User: What chemical problem does a minibinder face at this site on the S subunit of a bacterial restriction endonuclease?

The target sequence is: MEALHGYPSYRPARVHWLGEIPDHWVEKRGKFFFREIDERSQTGEEELLSVSHTTGVTPRSQKNVTMFKAESYVGHKLARRNDIVINTMWAWMSALGVSRDVGIVSPAYGVYRPLNDTDFIPEYLDYLLRTPMLRYEYICRSTGIRSSRLRLYPDKFLDIAFPCPPREEQERMVAFLRAKDGQVRRLIRSKRRVAELASERLKLATYHAIKSPGASEFRLEVATTLVSLNRAGFAGG

The starting binder, 75 residues long, is: SIIEIFKIFLERMKDQLKDLLKDSKKISESEREEQIHDAVDHMVELLLSYLAEFSDDPEEAKSIKKIFADVLKEI

The two are predicted to dock like this:
Amino acid sequence: MEALHGYPSYRPARVHWLGEIPDHWVEKRGKFFFREIDERSQTGEEELLSVSHTTGVTPRSQKNVTMFKAESYVGHKLARRNDIVINTMWAWMSALGVSRDVGIVSPAYGVYRPLNDTDFIPEYLDYLLRTPMLRYEYICRSTGIRSSRLRLYPDKFLDIAFPCPPREEQERMVAFLRAKDGQVRRLIRSKRRVAELASERLKLATYHAIKSPGASEFRLEVATTLVSLNRAGFAGG
Amino acid sequence: SIIEIFKIFLERMKDQLKDLLKDSKKISESEREEQIHDAVDHMVELLLSYLAEFSDDPEEAKSIKKIFADVLKEI
Repeated sequence: MEALHGYPSYRPARVHWLGEIPDHWVEKRGKFFFREIDERSQTGEEELLSVSHTTGVTPRSQKNVTMFKAESYVGHKLARRNDIVINTMWAWMSALGVSRDVGIVSPAYGVYRPLNDTDFIPEYLDYLLRTPMLRYEYICRSTGIRSSRLRLYPDKFLDIAFPCPPREEQERMVAFLRAKDGQVRRLIRSKRRVAELASERLKLATYHAIKSPGASEFRLEVATTLVSLNRAGFAGG
Repeated sequence: SIIEIFKIFLERMKDQLKDLLKDSKKISESEREEQIHDAVDHMVELLLSYLAEFSDDPEEAKSIKKIFADVLKEI
């Protein structure tokens, strides 16, 4: 990575695909940075959080969730600001991140809290956790009875070696990455409305096709929606 | 190749989703439905990210879309 060059000295990282890291960087197992949290909602009325491999942890922005009876989400796991939230079945796709918000998630998710607020800047940690290098760790460490049921369990997550740069270097990396994200967003902004509508339509049609496999109209809707992406100038999406 | 990588990831997602659809004894029905929605969202997000990668290559984009449609039929 370009950010890793220009330092005085380097050493091999513990993770083979990471290559070398600067000598002054800390590298420790997750259990020395984070602890597992199992706090449960008493009312179930907190904001539901969504976990995505592209956007990380975000509020679900659904008003009728806040109008539900408390018992429908009573016992869901609480996540606080700056907690790590992991969808354990989809961790291998990097379905995880650092929450900007207080909210609740499924009891099947993993929630982890930094042991202190001096090791990592939350935004840096959010970028770090979804890097391809750590995704390989999630892939290799997800376990289960069958290969189709692999989950990233707490002991496996906390055993990952995490690189921890000094805070000023984290700040520079965040500024660089934020600027790059801004440039990408500006490039696709003009197509954003059509892309958003097509994405939601595609998710809904795909869900229904999976739930009703004999009803071919939903698969046709998927195909139709994919064609509409071409008209938006998205050969890709 | 990028297309082969997409297929490998999508096939793994398919396997996990098929497992969710047929076996609910380990988790509650509401948790199972939430995981199914998550899986669909992840599959679509993966598709859209790869289509963006091939925005200037219509043949590669067609291949990605066909792989998605084929995997969907297998579910």

Model: It has to cover greasy surfaces while satisfying the polar groups among them. Target loops present M89, W90 and W92 beside N87 and Y109, while target helices mix I210, V222 and L226 with charged K203 and K211. Burying hydrocarbon generally helps, but stripping water from a polar group is costly unless it finds a new partner. All structures and binding effects here are computed, not measured, and may be mistaken.

User: Take D19E/K22R in the binder. D19, in helix 1, forms a salt bridge with target R149, and loop residue K22 lies near the like-charged target R146.

Model: Computed binding stays about level. E19 only grazes target S148, and R22 has no lasting contact. The bridge may be dispensable, or its loss offset by relief from repulsion. The starting binder remains the working design.

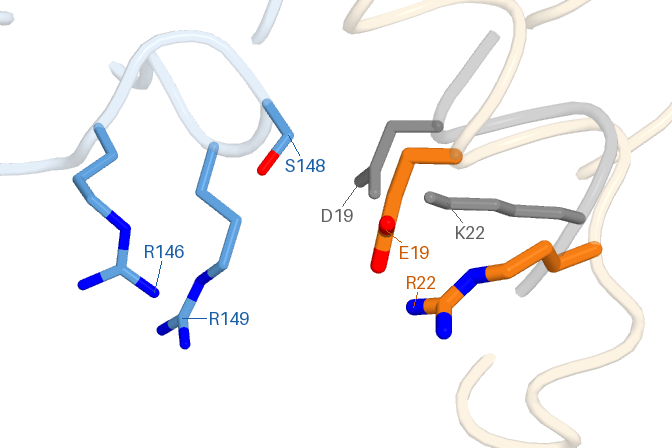
D19E/K22R near target R146, S148 and R149, with old side chains gray, new ones orange and target residues blue. These views use one predicted model apiece and draw its polar contacts as dashes; the discussion ignores those that don't recur across predictions.

User: What about Q16L/D19T? Binder Q16, in helix 1, hydrogen-bonds to target W92 and the M89 backbone, while D19 pairs with target R149.

Model: There is little change in computed binding, so neither is kept. L16 lies against target M89 and W90, and T19 brushes S148. Nonpolar contact may compensate for the missing polar bonds.

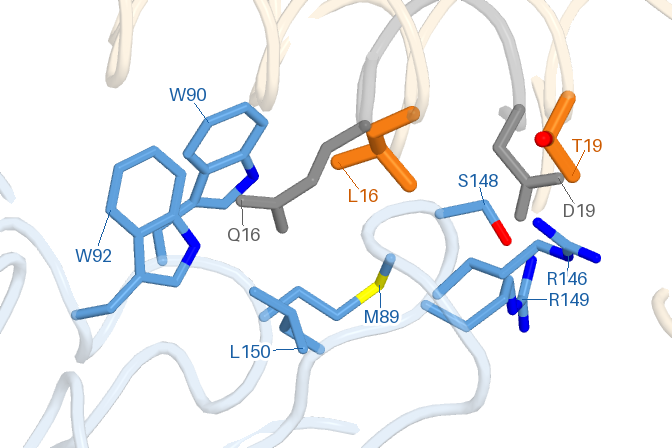
Q16L/D19T with target M89, W90, W92, S148 and R149.

User: And R12Q/L20Y, both in helix 1? R12 rests on target W92, and L20 on target M89.

Model: Computed binding holds steady, and the working design stands. Both new residues keep those partners, which probably explains it. Q12 adds a hydrogen bond to the target S147 backbone without evident benefit.

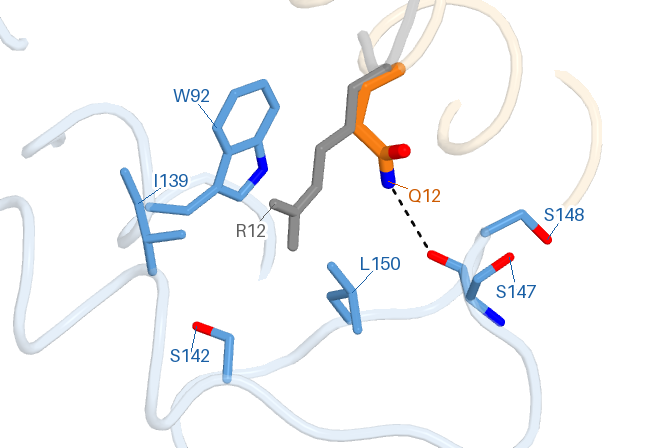
R12Q with target W92, S147 and S148.

User: What does L51E/K73R do? L51, in helix 2, grazes target L229 and A235, and K73, in helix 3, grazes target R219.

Model: It leaves computed binding essentially unchanged and is set aside. E51 hardly reaches target N230, and R73 stays marginal. Both seem to lie at the rim, where charges can remain in water.

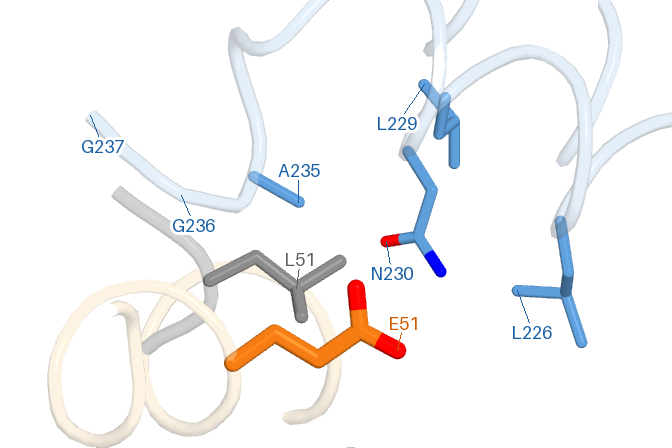
L51E with target L229, N230 and A235.

User: How about D19W/D38Y/A52S? D19 has its bridge to target R149. In helix 2, D38 hydrogen-bonds to target N87 and Y109, and A52 has no stable contact.

Model: Computed binding barely moves, so the working design is unchanged. W19 covers target M89 and R149, Y38 meets V51, W90 and A95, and S52 skims F234. The large rings may repay in buried surface what the aspartates supplied in polar bonds.

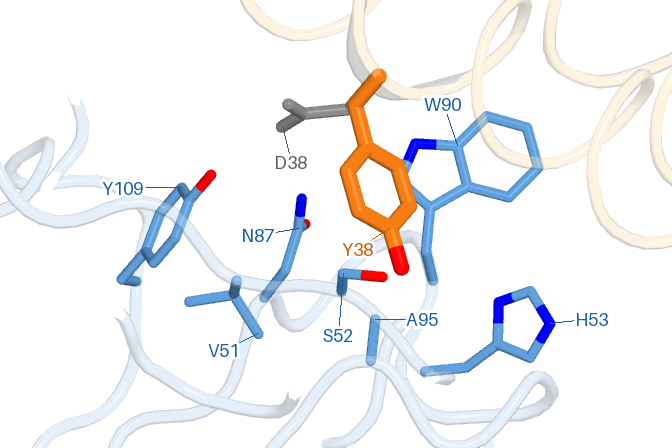
D38Y with target V51, N87, W90, A95 and Y109.

User: Consider L51T/L72K. L51 is at the rim, and L72, in helix 3, sits against target A209, I210 and V222.

Model: Computed binding goes down sharply, and the variant is dropped. No reliable pose emerges, so its contacts are unknown. Since position 51 accepts glutamate, the likelier cause is lysine's charge on a hydrophobic patch, though the pair doesn't prove it.

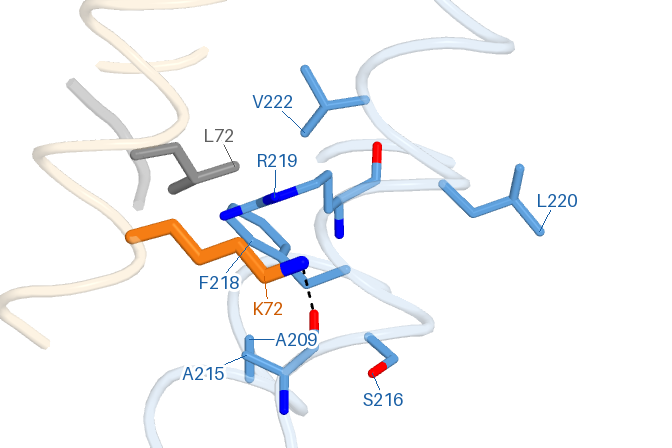
L72K with target A209, R219 and V222.

User: What about L51M/I75M? L51 has only glancing contacts, and I75, at the binder's tail, touches target I210.

Model: Computed binding is much the same, and neither carries forward. M51 reaches target L226, and M75 stays on I210. Exchanging one greasy side chain for another probably changes little at these edges.

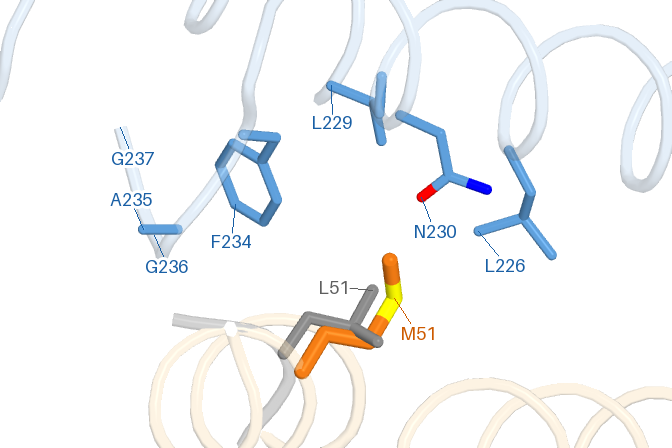
L51M with target L226, L229 and A235.

User: And V44Q/S55F? V44, in helix 2, contacts target L202 and K203, and loop residue S55 brushes target A235 and G236.

Model: No real shift appears in computed binding, so both are left behind. Q44 keeps valine's partners and hydrogen-bonds to the backbone of target S199 and K203, while F55 meets F234. Binder E45 loses its bridge to target K203, however, so gains and losses may cancel.

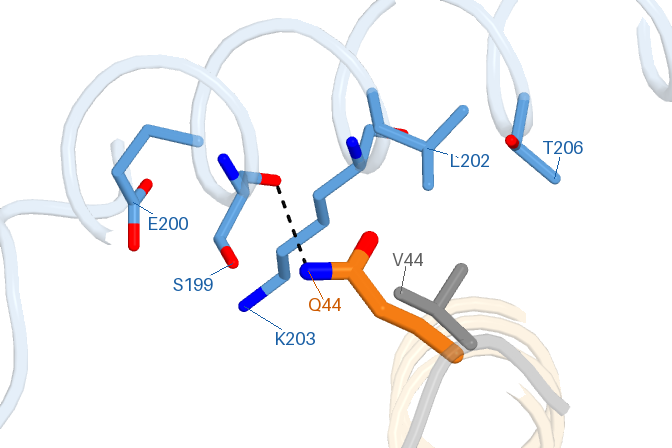
V44Q with target S199, L202 and K203.

User: What happens with H42Q/A69I? H42, in helix 2, lies against target S52, W90 and A95. A69, in helix 3, makes no steady contact.

Model: Computed binding goes up, and this becomes the working design. Q42 retains target W90 and hydrogen-bonds to the V51 backbone, while I69 reaches target A223 and L226. A flexible amide plausibly suits that backbone, and isoleucine fills space that alanine cannot. Either could be responsible.

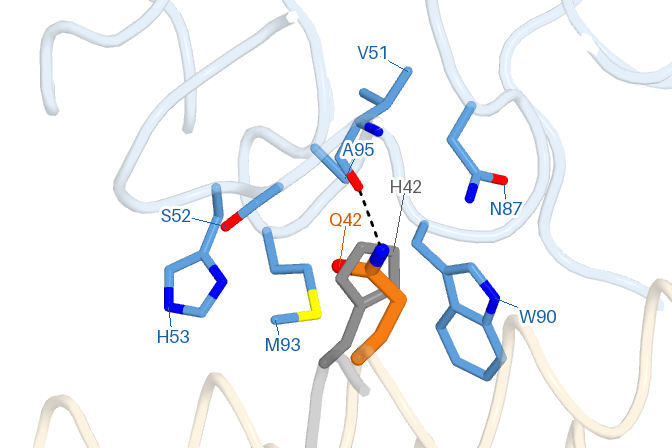
H42Q with target V51, S52, W90 and A95.

User: On that design, what of E45D/L48M, in helix 2? E45 bridges to target K203, and L48 touches target S199 and F234.

Model: Up goes computed binding, and both join the working design. D45 keeps the bridge and hydrogen-bonds to target S52, while M48 settles against A195 and L229. The shorter acid may sit better between its partners, and flexible methionine may fit the nonpolar surface better.

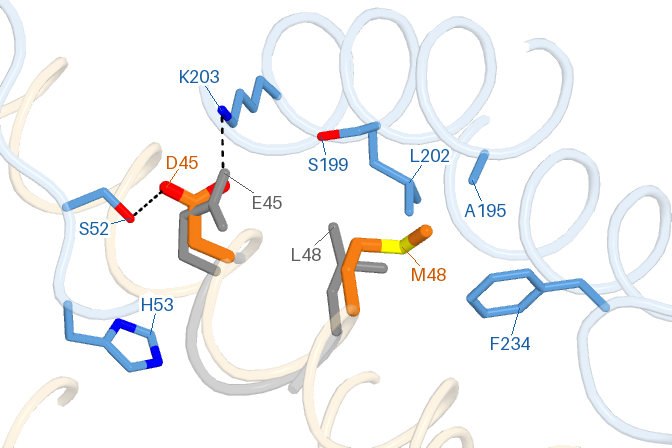
L48M/E45D with target S52, A195, S199, K203 and F234.

User: How does L17Y/D38V fare? L17, in helix 1, contacts target I210, and D38 bonds to target N87 and Y109.

Model: Computed binding goes down steeply, so it is discarded. Y17 still touches target I210, but binder L21 no longer does. V38 rests on target W90 without aspartate's bonds, and binder Q42 loses its backbone bond. Valine may be too small to compensate as tyrosine apparently did at 38, or Y17 may crowd its neighbors.

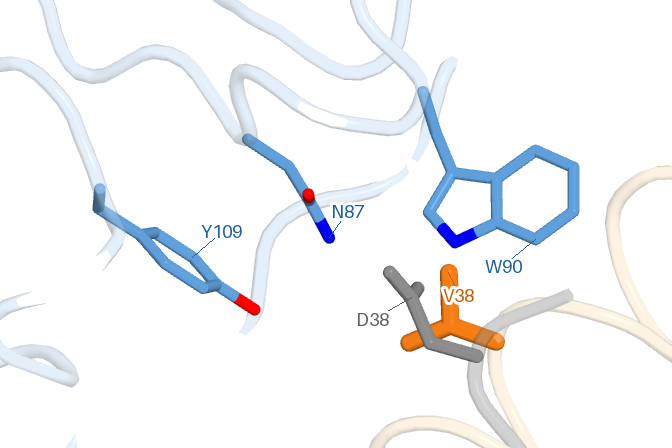
D38V with target N87, W90 and Y109.

User: Take Q16H/K26T/H37Q. Q16 bonds to target M89 and W92, loop residue K26 grazes target I145, and H37, in helix 2, lies on target F68 and Y207.

Model: With these, computed binding goes up, and all three are kept. H16 contacts target M89 and W90 and hydrogen-bonds to the S148 backbone. Q37 lies on target M67 and bonds to the F68 backbone, while T26 has no steady partner. Backbone bonds may help anchor these target loops, but no substitution can be credited alone.

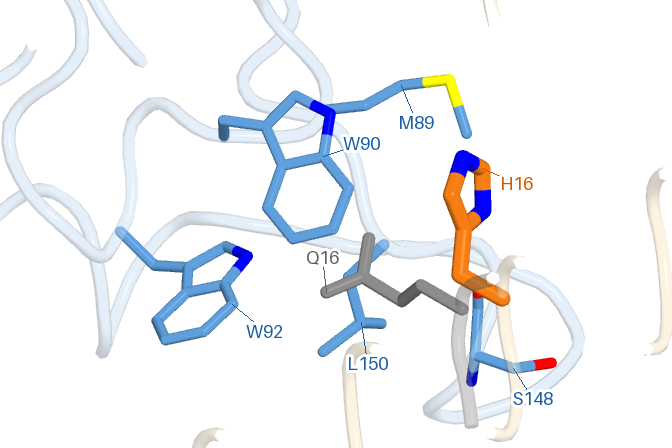
Q16H with target M89, W90, W92 and S148.

User: And D57N/F68Y? Loop residue D57 has no lasting target contact, and the binder's own F68, in helix 3, rests on target V222.

Model: Computed binding goes up, and the working design takes both. Y68 keeps target V222 and hydrogen-bonds to T206, while N57 stays out of contact. The added hydroxyl is the likelier explanation, supplying a bond while preserving the ring, although removing a charge at 57 could matter indirectly.

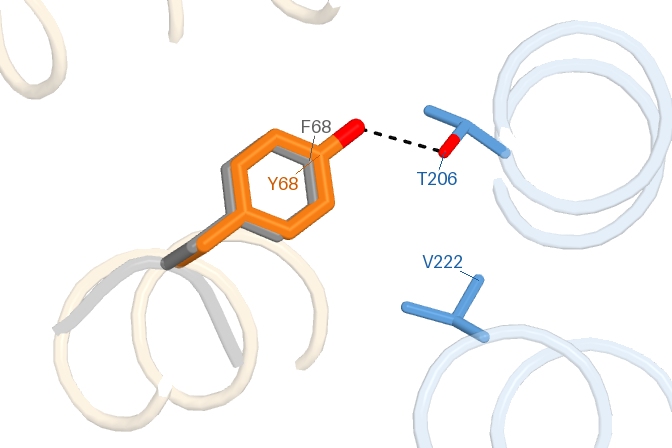
Binder F68Y with target T206 and V222.

User: What about E34R/L46F, in helix 2? E34 touches target F68 and hydrogen-bonds to H76, and L46 contacts target H53 and M93.

Model: The pair sends computed binding far down and is not adopted. R34 turns to target S106, F46 keeps leucine's partners, and binder Q37 loses its bonds to the target M67 and F68 backbone. Reversing the charge may unsettle that loop, though phenylalanine's bulk could also contribute.

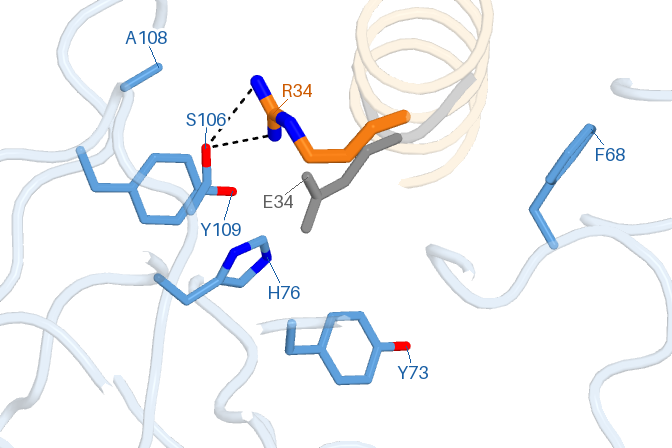
E34R with target F68, H76 and S106.

User: How about R12Y/L21I? R12 lies on target W92, and L21, in helix 1, on target I210.

Model: Computed binding stays about where it is, as does the working design. Y12 spreads across target W90, W92, S148 and L150 and adds backbone hydrogen bonds, while I21 keeps I210. Binder D23 replaces D19 as the partner of target R149. The contacts don't explain why the broader footprint brings no gain.

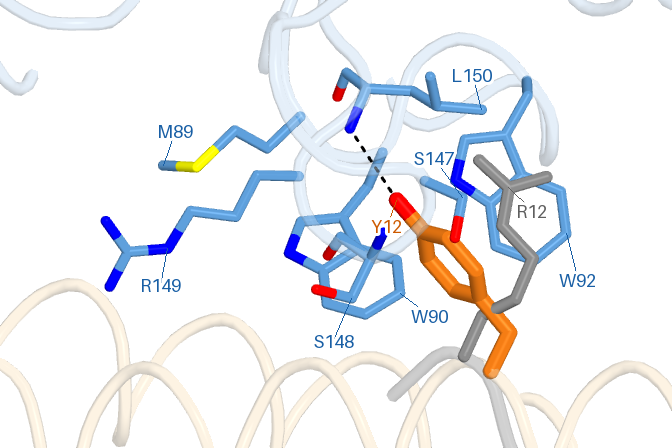
R12Y with target W90, W92, S148 and L150.

User: Consider A39I/Y68M. A39, in helix 2, sits against target W90, and Y68 engages target T206 and V222.

Model: Computed binding goes down by a wide margin, and both are rejected. I39 still meets target W90, but M68 only skims T206, giving up the hydrogen bond and V222. Losing the ring is a plausible cause, as is forcing a branched side chain into alanine's space.

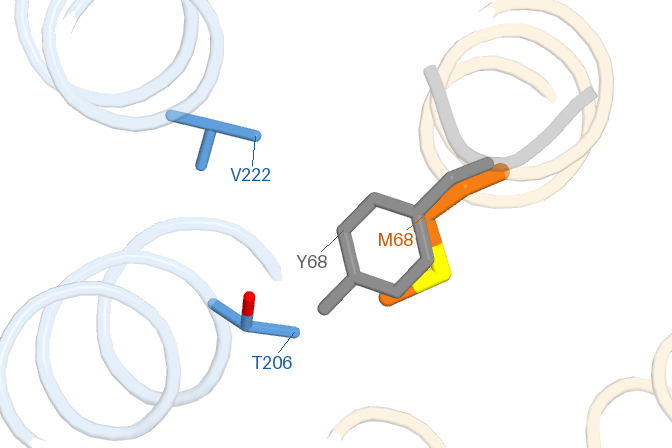
Y68M with target T206 and V222.

User: What does E33A/D38E do? E33, in helix 2, touches target F68, hydrogen-bonds to Y207 and bridges to K211. D38 now bonds to target N87, W90 and Y109.

Model: It takes computed binding down, so the working design stays. A33 retains only target F68, and E38 only Y109. Alanine cannot make the polar bonds, and glutamate may be too long for aspartate's network. Their shares of the loss can't be separated.

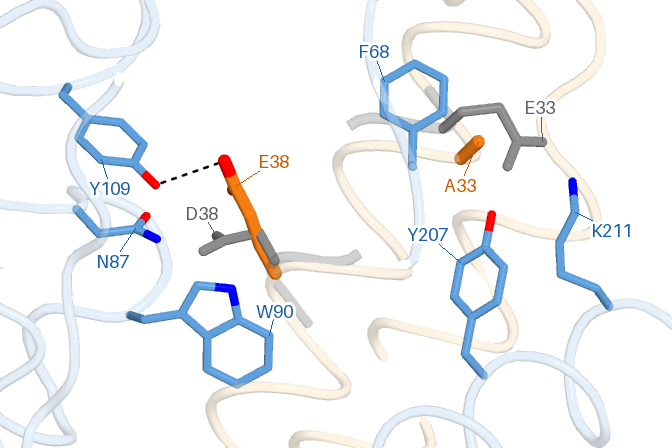
D38E/E33A with target N87, W90, Y109, Y207 and K211.

User: And Q42K/A61Y? Q42 touches target W90 and bonds to the V51 backbone, and A61, in helix 3, contacts target A235.

Model: Computed binding goes down heavily, and neither is retained. K42 keeps target W90 but lacks the backbone bond. Y61 reaches target N230, R231 and F234, and the binder shifts, losing contacts at E33, E34 and Q37. Tyrosine may lever it out of place, or lysine's charge may be poorly accommodated.

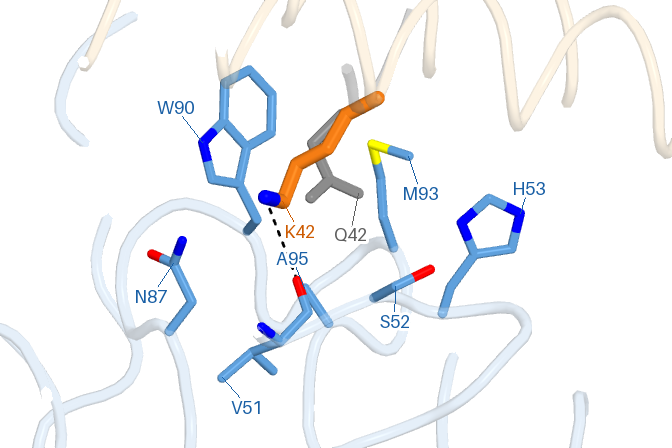
Q42K with target V51, S52 and W90.

User: Which design is best overall, and what does this target want?

Model: The best carries Q16H/K26T/H37Q/H42Q/E45D/L48M/D57N/F68Y/A69I. Its computed binding is far above the start's, and its interface is predicted with confidence.

Its sequence is: SIIEIFKIFLERMKDHLKDLLKDSKTISESEREEQIQDAVDQMVDLLMSYLAEFSDNPEEAKSIKKIYIDVLKEI

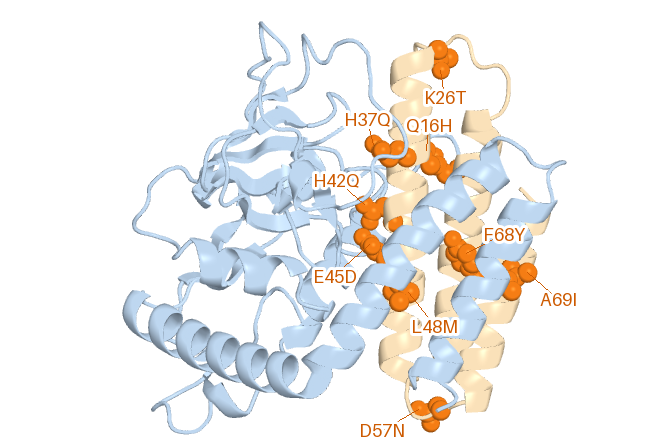
The whole final complex, with the target pale blue, the binder pale orange and side chains that differ from the start as orange spheres.

The predictions favor a central helix 2 with well-placed polar groups: acids at binder 33 and 34 for target K211 and H76, glutamines at 37 and 42 for target backbone, and aspartates at 38 for target N87, W90 and Y109 and at 45 for target S52 and K203.

Around these, they favor nonpolar cover: binder M13 and H16 at target W90, L17 and L21 at target I210, and M48 at target L229. In helix 3, I69 and L72 cover the target's helical surface, while Y68 offers a ring to target V222 and a hydroxyl to T206. Binder positions 12, 19 and 51 look more permissive.

They disfavor variants with a positive charge at binder 34, 42 or 72, added bulk at 17, 39, 46 or 61, alanine at 33, valine or glutamate at 38, or methionine at 68. These substitutions all come in pairs, so each is a suspect rather than a proven cause.